# A nanobody interface on a bacterial VapC toxin

## The target surface

The surface covered by the binder is a patchwork of helix, strand and loop, with small and nonpolar side chains lying among charged ones. It belongs to a VapC family toxin from a bacterial type II toxin-antitoxin system, and the binder is a 119-residue nanobody. All structures and outcomes described here are computed, and none is an experimental measurement.

Target sequence: MRILLDTHIVLWALADSPRLSARAREVLTDPANDCWVSSGSVWEIVIKVALGKHHLGFPLAQLEAAIAEAGFQSLDVTMRHALAVEYVKTPHADPFDRLLLAQCEVETLRLLTTDKSLSQLHVALAC

Starting nanobody: QVQLVESGGGLVQAGGTLKLSCAASGSTSSIFLMAWYRQAPGKQRELVASIILGRIISYADSVKGRFTISKDNAENTLYLRMNSLKPEDTAVYYCKARSNIGGTNYSYWGQGTQVTVSS

This is the structural model for those sequences.
Amino acid sequence: MRILLDTHIVLWALADSPRLSARAREVLTDPANDCWVSSGSVWEIVIKVALGKHHLGFPLAQLEAAIAEAGFQSLDVTMRHALAVEYVKTPHADPFDRLLLAQCEVETLRLLTTDKSLSQLHVALAC
Amino acid sequence: QVQLVESGGGLVQAGGTLKLSCAASGSTSSIFLMAWYRQAPGKQRELVASIILGRIISYADSVKGRFTISKDNAENTLYLRMNSLKPEDTAVYYCKARSNIGGTNYSYWGQGTQVTVSS
Repeated sequence: MRILLDTHIVLWALADSPRLSARAREVLTDPANDCWVSSGSVWEIVIKVALGKHHLGFPLAQLEAAIAEAGFQSLDVTMRHALAVEYVKTPHADPFDRLLLAQCEVETLRLLTTDKSLSQLHVALAC
Repeated sequence: QVQLVESGGGLVQAGGTLKLSCAASGSTSSIFLMAWYRQAPGKQRELVASIILGRIISYADSVKGRFTISKDNAENTLYLRMNSLKPEDTAVYYCKARSNIGGTNYSYWGQGTQVTVSS
């Protein structure tokens, strides 16, 4: 299955956080799954670190390498992805979540998320 | 290129214990995931346990509480400690590794080791 990771899932997986649920661990560790990280999530992480709202536990400059070492594939945000945000049916979601949903639609991915408001969507994999 | 060699299989009585090993060689620094699979006669190969980054672990429901996966990063060796073995655990056990090289994921399989659990 081709899976796009929610920004929190990325952070928790890289840190081996206890916040990472048993379901999320099953999805991430299933060798049949290909897991992707959006550059939009990377940008969200950069913002949160700059605002003092998150501690990575390692230098931010190492984030791209840490993502690759975890076997997560990188997904760039394209013009097509940005325009597709207009058609996301959950206008209340924050801009980063709406971008991830748009990328899932364009790239045919399932979104792994803990957000209850998003997990009701058929594109979402609740964890 | 990664090569995987399983060992530690054998014949054991029900309730017994075995420890499987999978030695990885070659380009091992790029390995991000290792897993154990098994294939019983006439059945499809099934995932038993997996580990990412040497620490994020999951198990199949049928083996939870009985089997323990671990990895020795210094030796590049994956282990499966199997306790309370049952006849239904009889299978060929395979090691799998996935690596990331230049943003591309690759998969590698070992040749397998036979585990036979007698009643």

Residues are numbered sequentially along each chain, without an antibody numbering scheme. On the target, the site includes the helical residues Arg25, Glu26, Leu28 and Thr29, a loop through Pro31 and a strand beginning at Asn33. A second stretch runs from the helical Ala68, Glu69 and Ala70, through a loop at Gly71 and Phe72, to the strand residue Gln73.

Each step edits the incumbent, meaning the best design so far, and is judged against it. The first incumbent is the starting nanobody, which the model cannot place reliably on the toxin.

## The three CDRs

When the binder's Phe32 to Gln edit is introduced in CDR1, the predicted complex is weaker. An aromatic ring gives way to a polar amide, but neither version has a dependable placement, so no contact explains the difference. Phe32 stays.

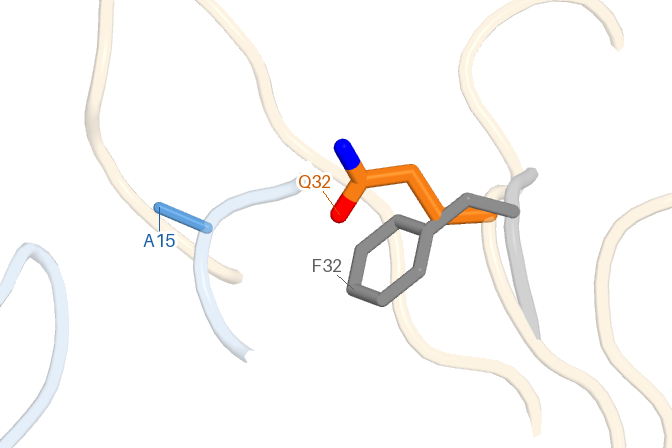
Phe32 to Gln near target Ala15, with the old binder laid onto the new pose; in the close-ups the old side chain is gray, the new one orange and target residues blue. These views use one predicted model apiece and draw its polar contacts as dashes; some don't hold up in repeat predictions, and the text doesn't count them.

In this model, Leu33 to Tyr, also in CDR1, appears to leave the binder worse at binding the target. Tyrosine brings a larger, more rigid side chain and a hydroxyl, yet the binding mode remains uncertain and the cause cannot be traced. The edit is dropped.

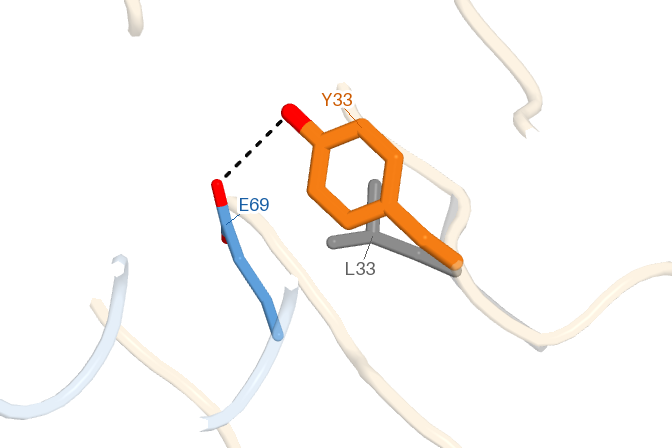
Leu33 to Tyr near target Glu69, with the old binder laid onto the new pose.

The variant combining Ala35 to Leu in CDR1 with Leu53 to Gly in CDR2 is predicted to bind the target worse. One edit adds nonpolar bulk and the other removes it. With no trustworthy contacts, neither can be singled out, and both are discarded.

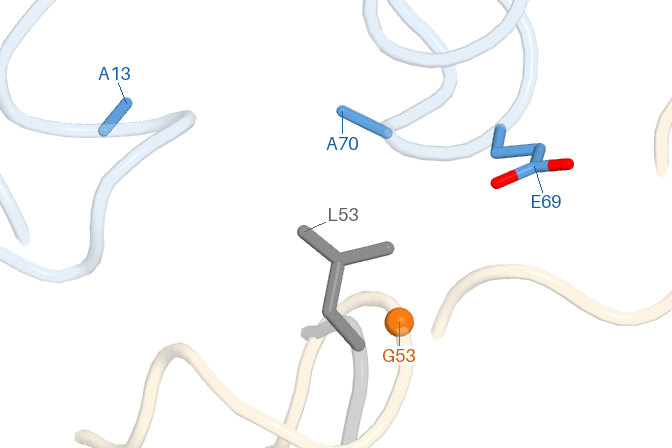
Leu53 to Gly, shown with target Ala13, Glu69 and Ala70.

Leu53 to Asn in CDR2 and Arg98 to Ile in CDR3, applied together, yield a looser binder in the model. The pair makes one position polar and strips a positive charge from the other. The nanobody still lacks a settled position, and the step does not separate the two effects.

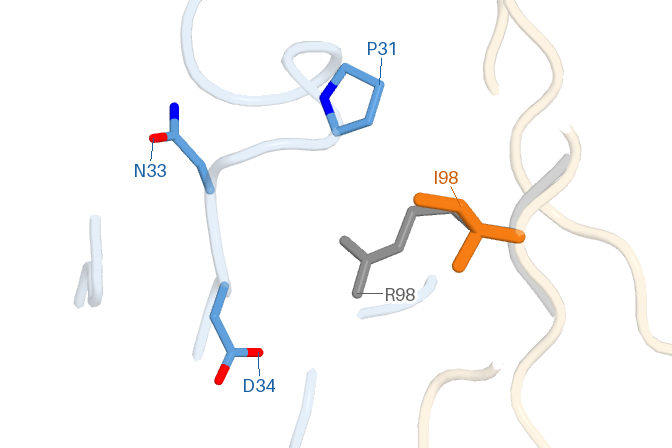
Arg98 to Ile, shown with target Pro31, Asn33 and Asp34.

With Ser50 to Ile present in CDR2, the binder's hold on the target is expected to loosen. A small hydroxyl side chain becomes a branched hydrocarbon that needs more room. Crowding is conceivable, though the placement is too doubtful to show it, and the incumbent stands.

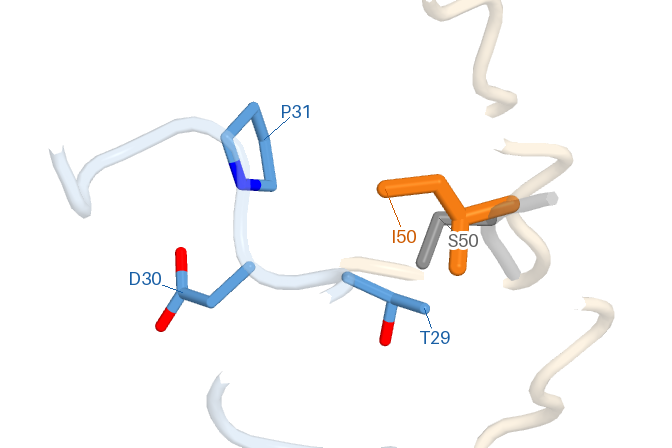
Ser50 to Ile, shown with target Thr29, Asp30 and Pro31.

When Arg98 to Gln is introduced alone in CDR3, the modelled complex is weaker. Glutamine can donate hydrogen bonds but lacks the reach and charge of arginine. Either loss might matter on a surface bearing acidic residues, although there are no reliable contacts to confirm this.

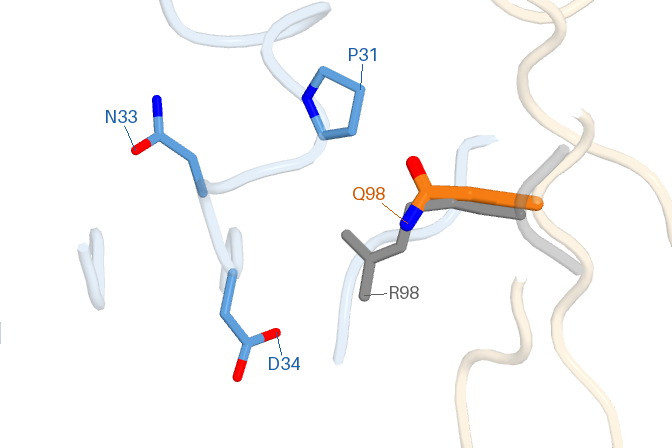
Arg98 to Gln, shown with target Pro31, Asn33 and Asp34.

Ala35 to Leu, now on its own, appears in this model to leave the binder worse at binding. The larger CDR1 residue is therefore unfavorable even without Leu53 to Gly, though the unresolved binding mode hides the reason. Alanine is retained.

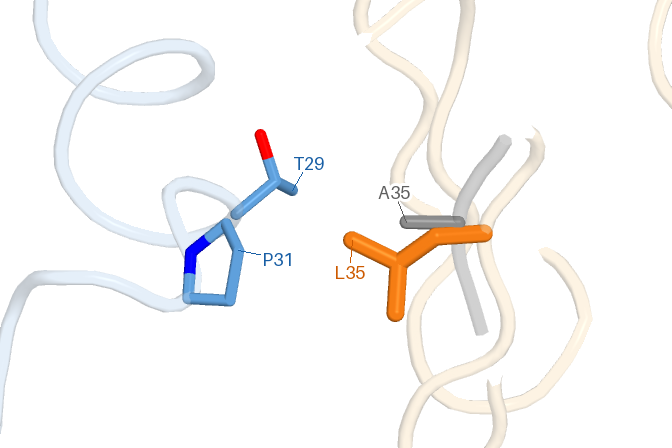
Ala35 to Leu, shown with target Thr29 and Pro31.

## CDR2 and the flanking loops

The variant carrying Phe32 to Leu in CDR1 and Arg98 to Lys in CDR3 is computed to bind worse. Both edits are conservative, preserving nonpolar character at one site and positive charge at the other. Neither can be blamed individually, and without a credible placement the result goes unexplained. The starting nanobody remains the incumbent.

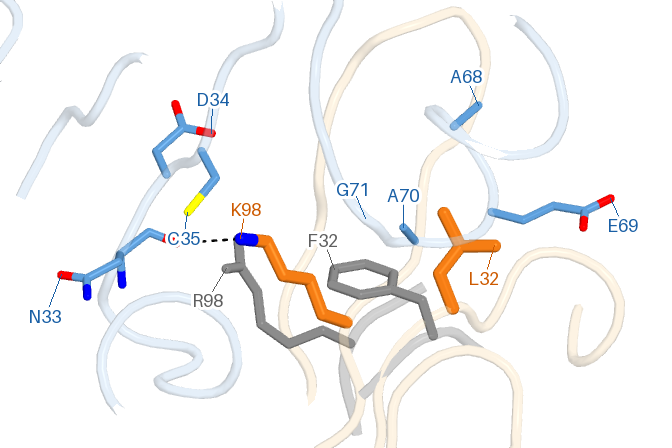
Arg98 to Lys and Phe32 to Leu, shown with target Asn33 to Cys35 and Ala68 to Gly71.

Ser50 to Gly, applied to CDR2, yields a much tighter predicted binder. The nanobody now adopts a well-defined position, in which Gly50 only grazes target Thr29. So faint a contact is unlikely to supply the gain itself. More plausibly, removing the side chain lets the surrounding binder surface settle against the helix, which agrees with the poorer result for isoleucine. Glycine's backbone freedom may also help. This variant becomes the incumbent.

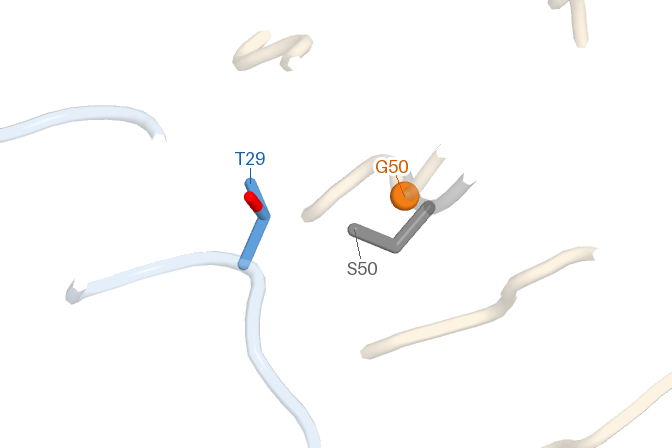
Ser50 to Gly, shown with target Thr29.

With Phe32 to Gln in CDR1 and Arg55 to Thr in CDR2 both present, the binder's hold is expected to loosen sharply. In the incumbent, Phe32 rests on target Ala70 and Gly71, whose small size lets a flat ring approach closely. Arg55 lies against target Asp16 and hydrogen-bonds to the backbone of Leu14. The variant gives up the ring and the long cationic side chain, and can no longer be placed with confidence. Glutamine at 32 was already unfavorable in the starting nanobody, but its share of this larger loss is unknown. Neither edit is kept.

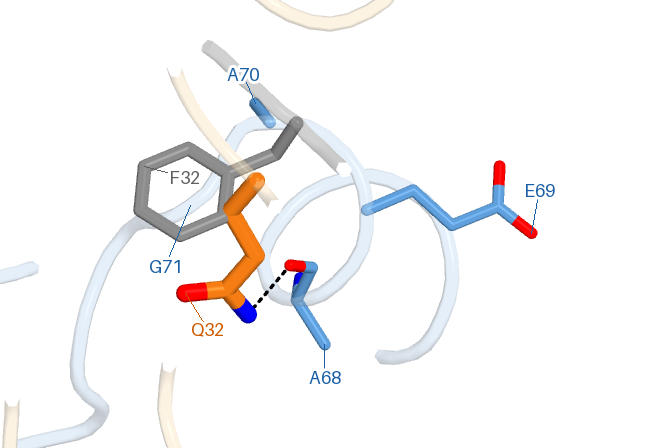
Phe32 to Gln, shown with target Ala68, Glu69, Ala70 and Gly71.

## Binder residues facing Glu69 to Gln73

When Leu53 to His in CDR2 and Asn105 to Ile in CDR3 are introduced, the predicted complex is tighter. Leu53 lay against target Glu69 and Ala70; histidine keeps the contact with Glu69 and adds a hydrogen bond to its backbone. Position 105 trades the other way, giving up a hydrogen bond to the backbone of target Gly71 to lean on Gln73.

Elsewhere, binder Ile56 meets target Thr29, and binder Asn100 hydrogen-bonds to the backbone of target Ala68. A ring that can both pack and hydrogen-bond seems suited to the partly polar helix end, but the credit cannot be divided between the edits. Both are carried forward.

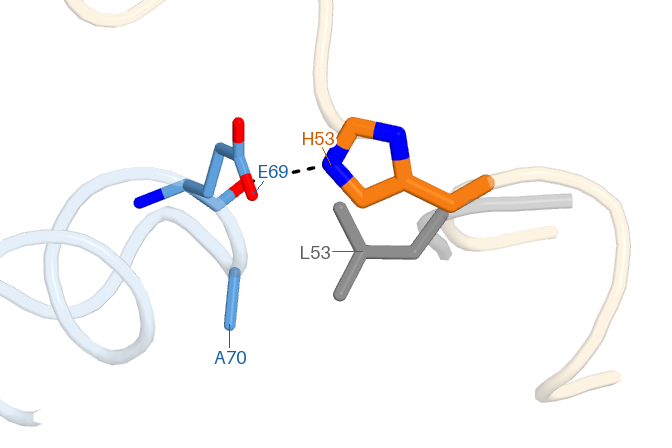
Leu53 to His, shown with target Glu69 and Ala70.

In this model, His53 to Ser appears to leave the binder far worse at binding the target. Serine preserves the hydrogen bond to the Glu69 backbone but loses the ring's packing against that residue, and a new contact between binder Ile52 and target Ala70 does not compensate. The inference is that this CDR2 position needs bulk as well as a hydrogen-bonding group. His53 stays.

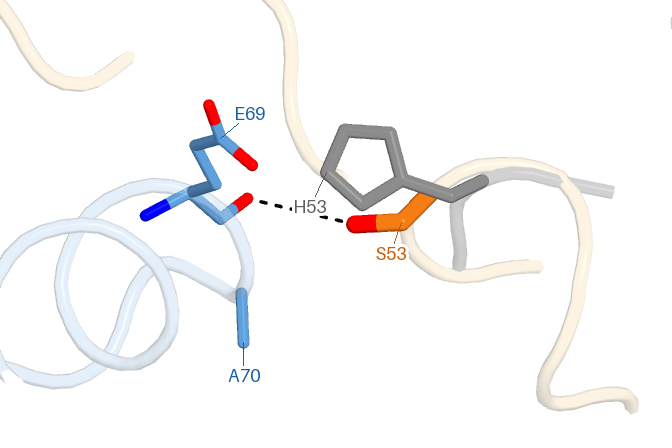
His53 to Ser, shown with target Glu69 and Ala70.

The Ile52 to Arg variant, another CDR2 edit, is predicted to bind the target better. Isoleucine sat against target Leu28 and Thr29. Arginine instead hydrogen-bonds to the backbones of Leu28 and Ala70 and lies along Phe72, linking the two stretches of the site. Binder Ile56 also gains contact with Leu28, and binder Ser58 with Arg25.

Backbone carbonyls near helix ends often lack partners within the helix, so a long, positively charged donor probably suits this spot even without a salt bridge. The variant becomes the incumbent.

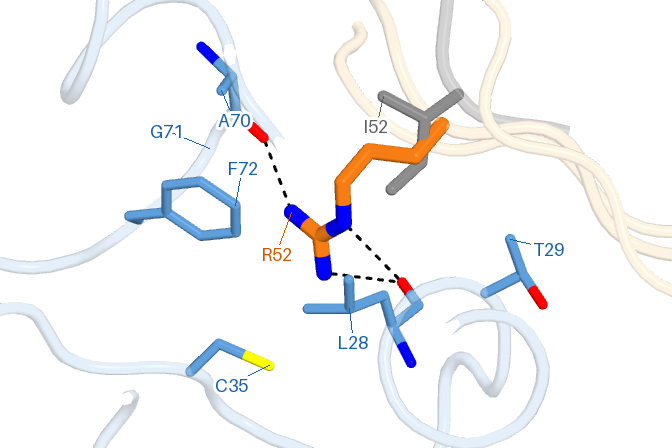
Ile52 to Arg, shown with target Leu28, Thr29, Cys35, Ala70, Gly71 and Phe72.

Ile105 to Leu, applied to CDR3, yields a binder about equivalent to the incumbent in the model. Leucine keeps the contact with target Gln73 and also reaches Asp34, while binder Arg98 loses its hydrogen bond to the backbone of target Asn33. These changes may offset each other, and the position seems to tolerate either isomer. Ile105 remains.

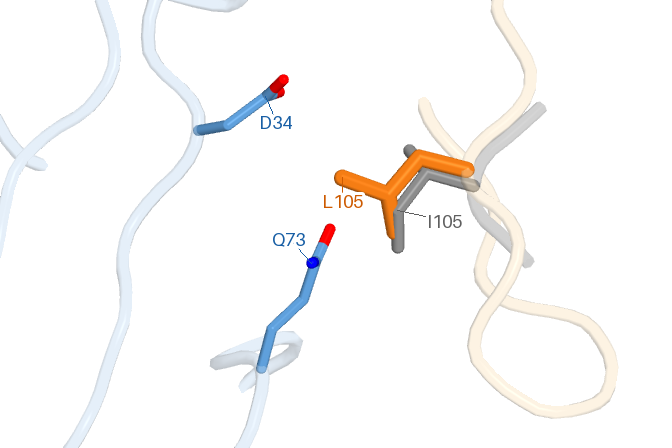
Ile105 to Leu, shown with target Asp34 and Gln73.

## The helix around Thr29

With Gly50 to Tyr present in CDR2, the binder's hold is expected to loosen greatly. A large aromatic side chain now occupies the place where glycine just brushed target Thr29, and the model no longer finds a reliable binding mode. Taken with serine and isoleucine, this suggests that there is little room for any side chain here. Gly50 is retained.

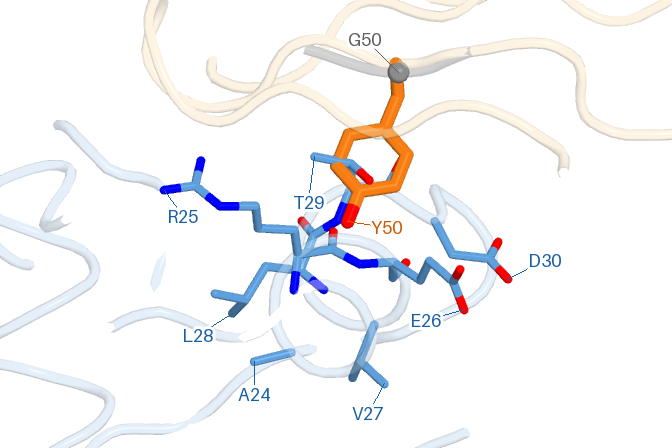
Gly50 to Tyr beside target Ala24 to Asp30, with the variant laid onto the earlier design's pose.

## The assembled interface

The best design overall carries Ser50 to Gly, Ile52 to Arg, Leu53 to His and Asn105 to Ile. It is predicted to bind far better than the starting nanobody, with a confidently modelled interface.

Final nanobody: QVQLVESGGGLVQAGGTLKLSCAASGSTSSIFLMAWYRQAPGKQRELVAGIRHGRIISYADSVKGRFTISKDNAENTLYLRMNSLKPEDTAVYYCKARSNIGGTIYSYWGQGTQVTVSS

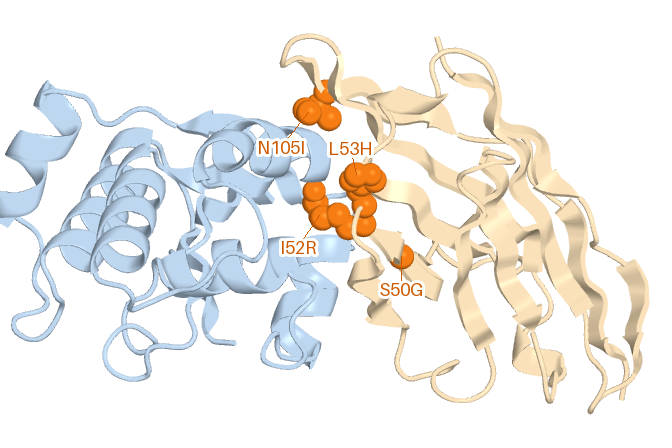
The final complex, with the target pale blue, the binder pale orange and the side chains that differ from the start as orange spheres.

In this complex, target Pro31 is surrounded by binder Leu33, Ala35, Tyr37, Leu47, Lys96 and Arg98, so the framework contributes alongside the CDRs. Arg98 also hydrogen-bonds to the backbones of target Pro31 and Asn33 and forms a salt bridge with Asp34. Binder Ile56 spans target Ala13, Leu20, Arg25, Leu28 and Thr29, while Ser58 hydrogen-bonds to Thr29 and Arg55 rests against Asp16. Binder Asp61 lies near target Glu26, a possible repulsion that no step tests.

The predictions favor a binder that fits closely over Thr29 and Pro31 and offers hydrogen bonds to the target's exposed backbone. CDR2 carries much of this, with glycine at 50 for clearance, arginine at 52 to bridge Leu28 and Ala70, and histidine at 53 to both cover and bond to Glu69. The predictions also favor keeping the aromatic Phe32 over Ala70 and Gly71 and Arg98 beside Asp34, while position 105 accepts either isoleucine or leucine against Gln73. They disfavor a side chain at 50 and a small residue at 53 and, on weaker evidence from the starting nanobody, added bulk at 33 or 35, glutamine at 32 and a neutral residue at 98.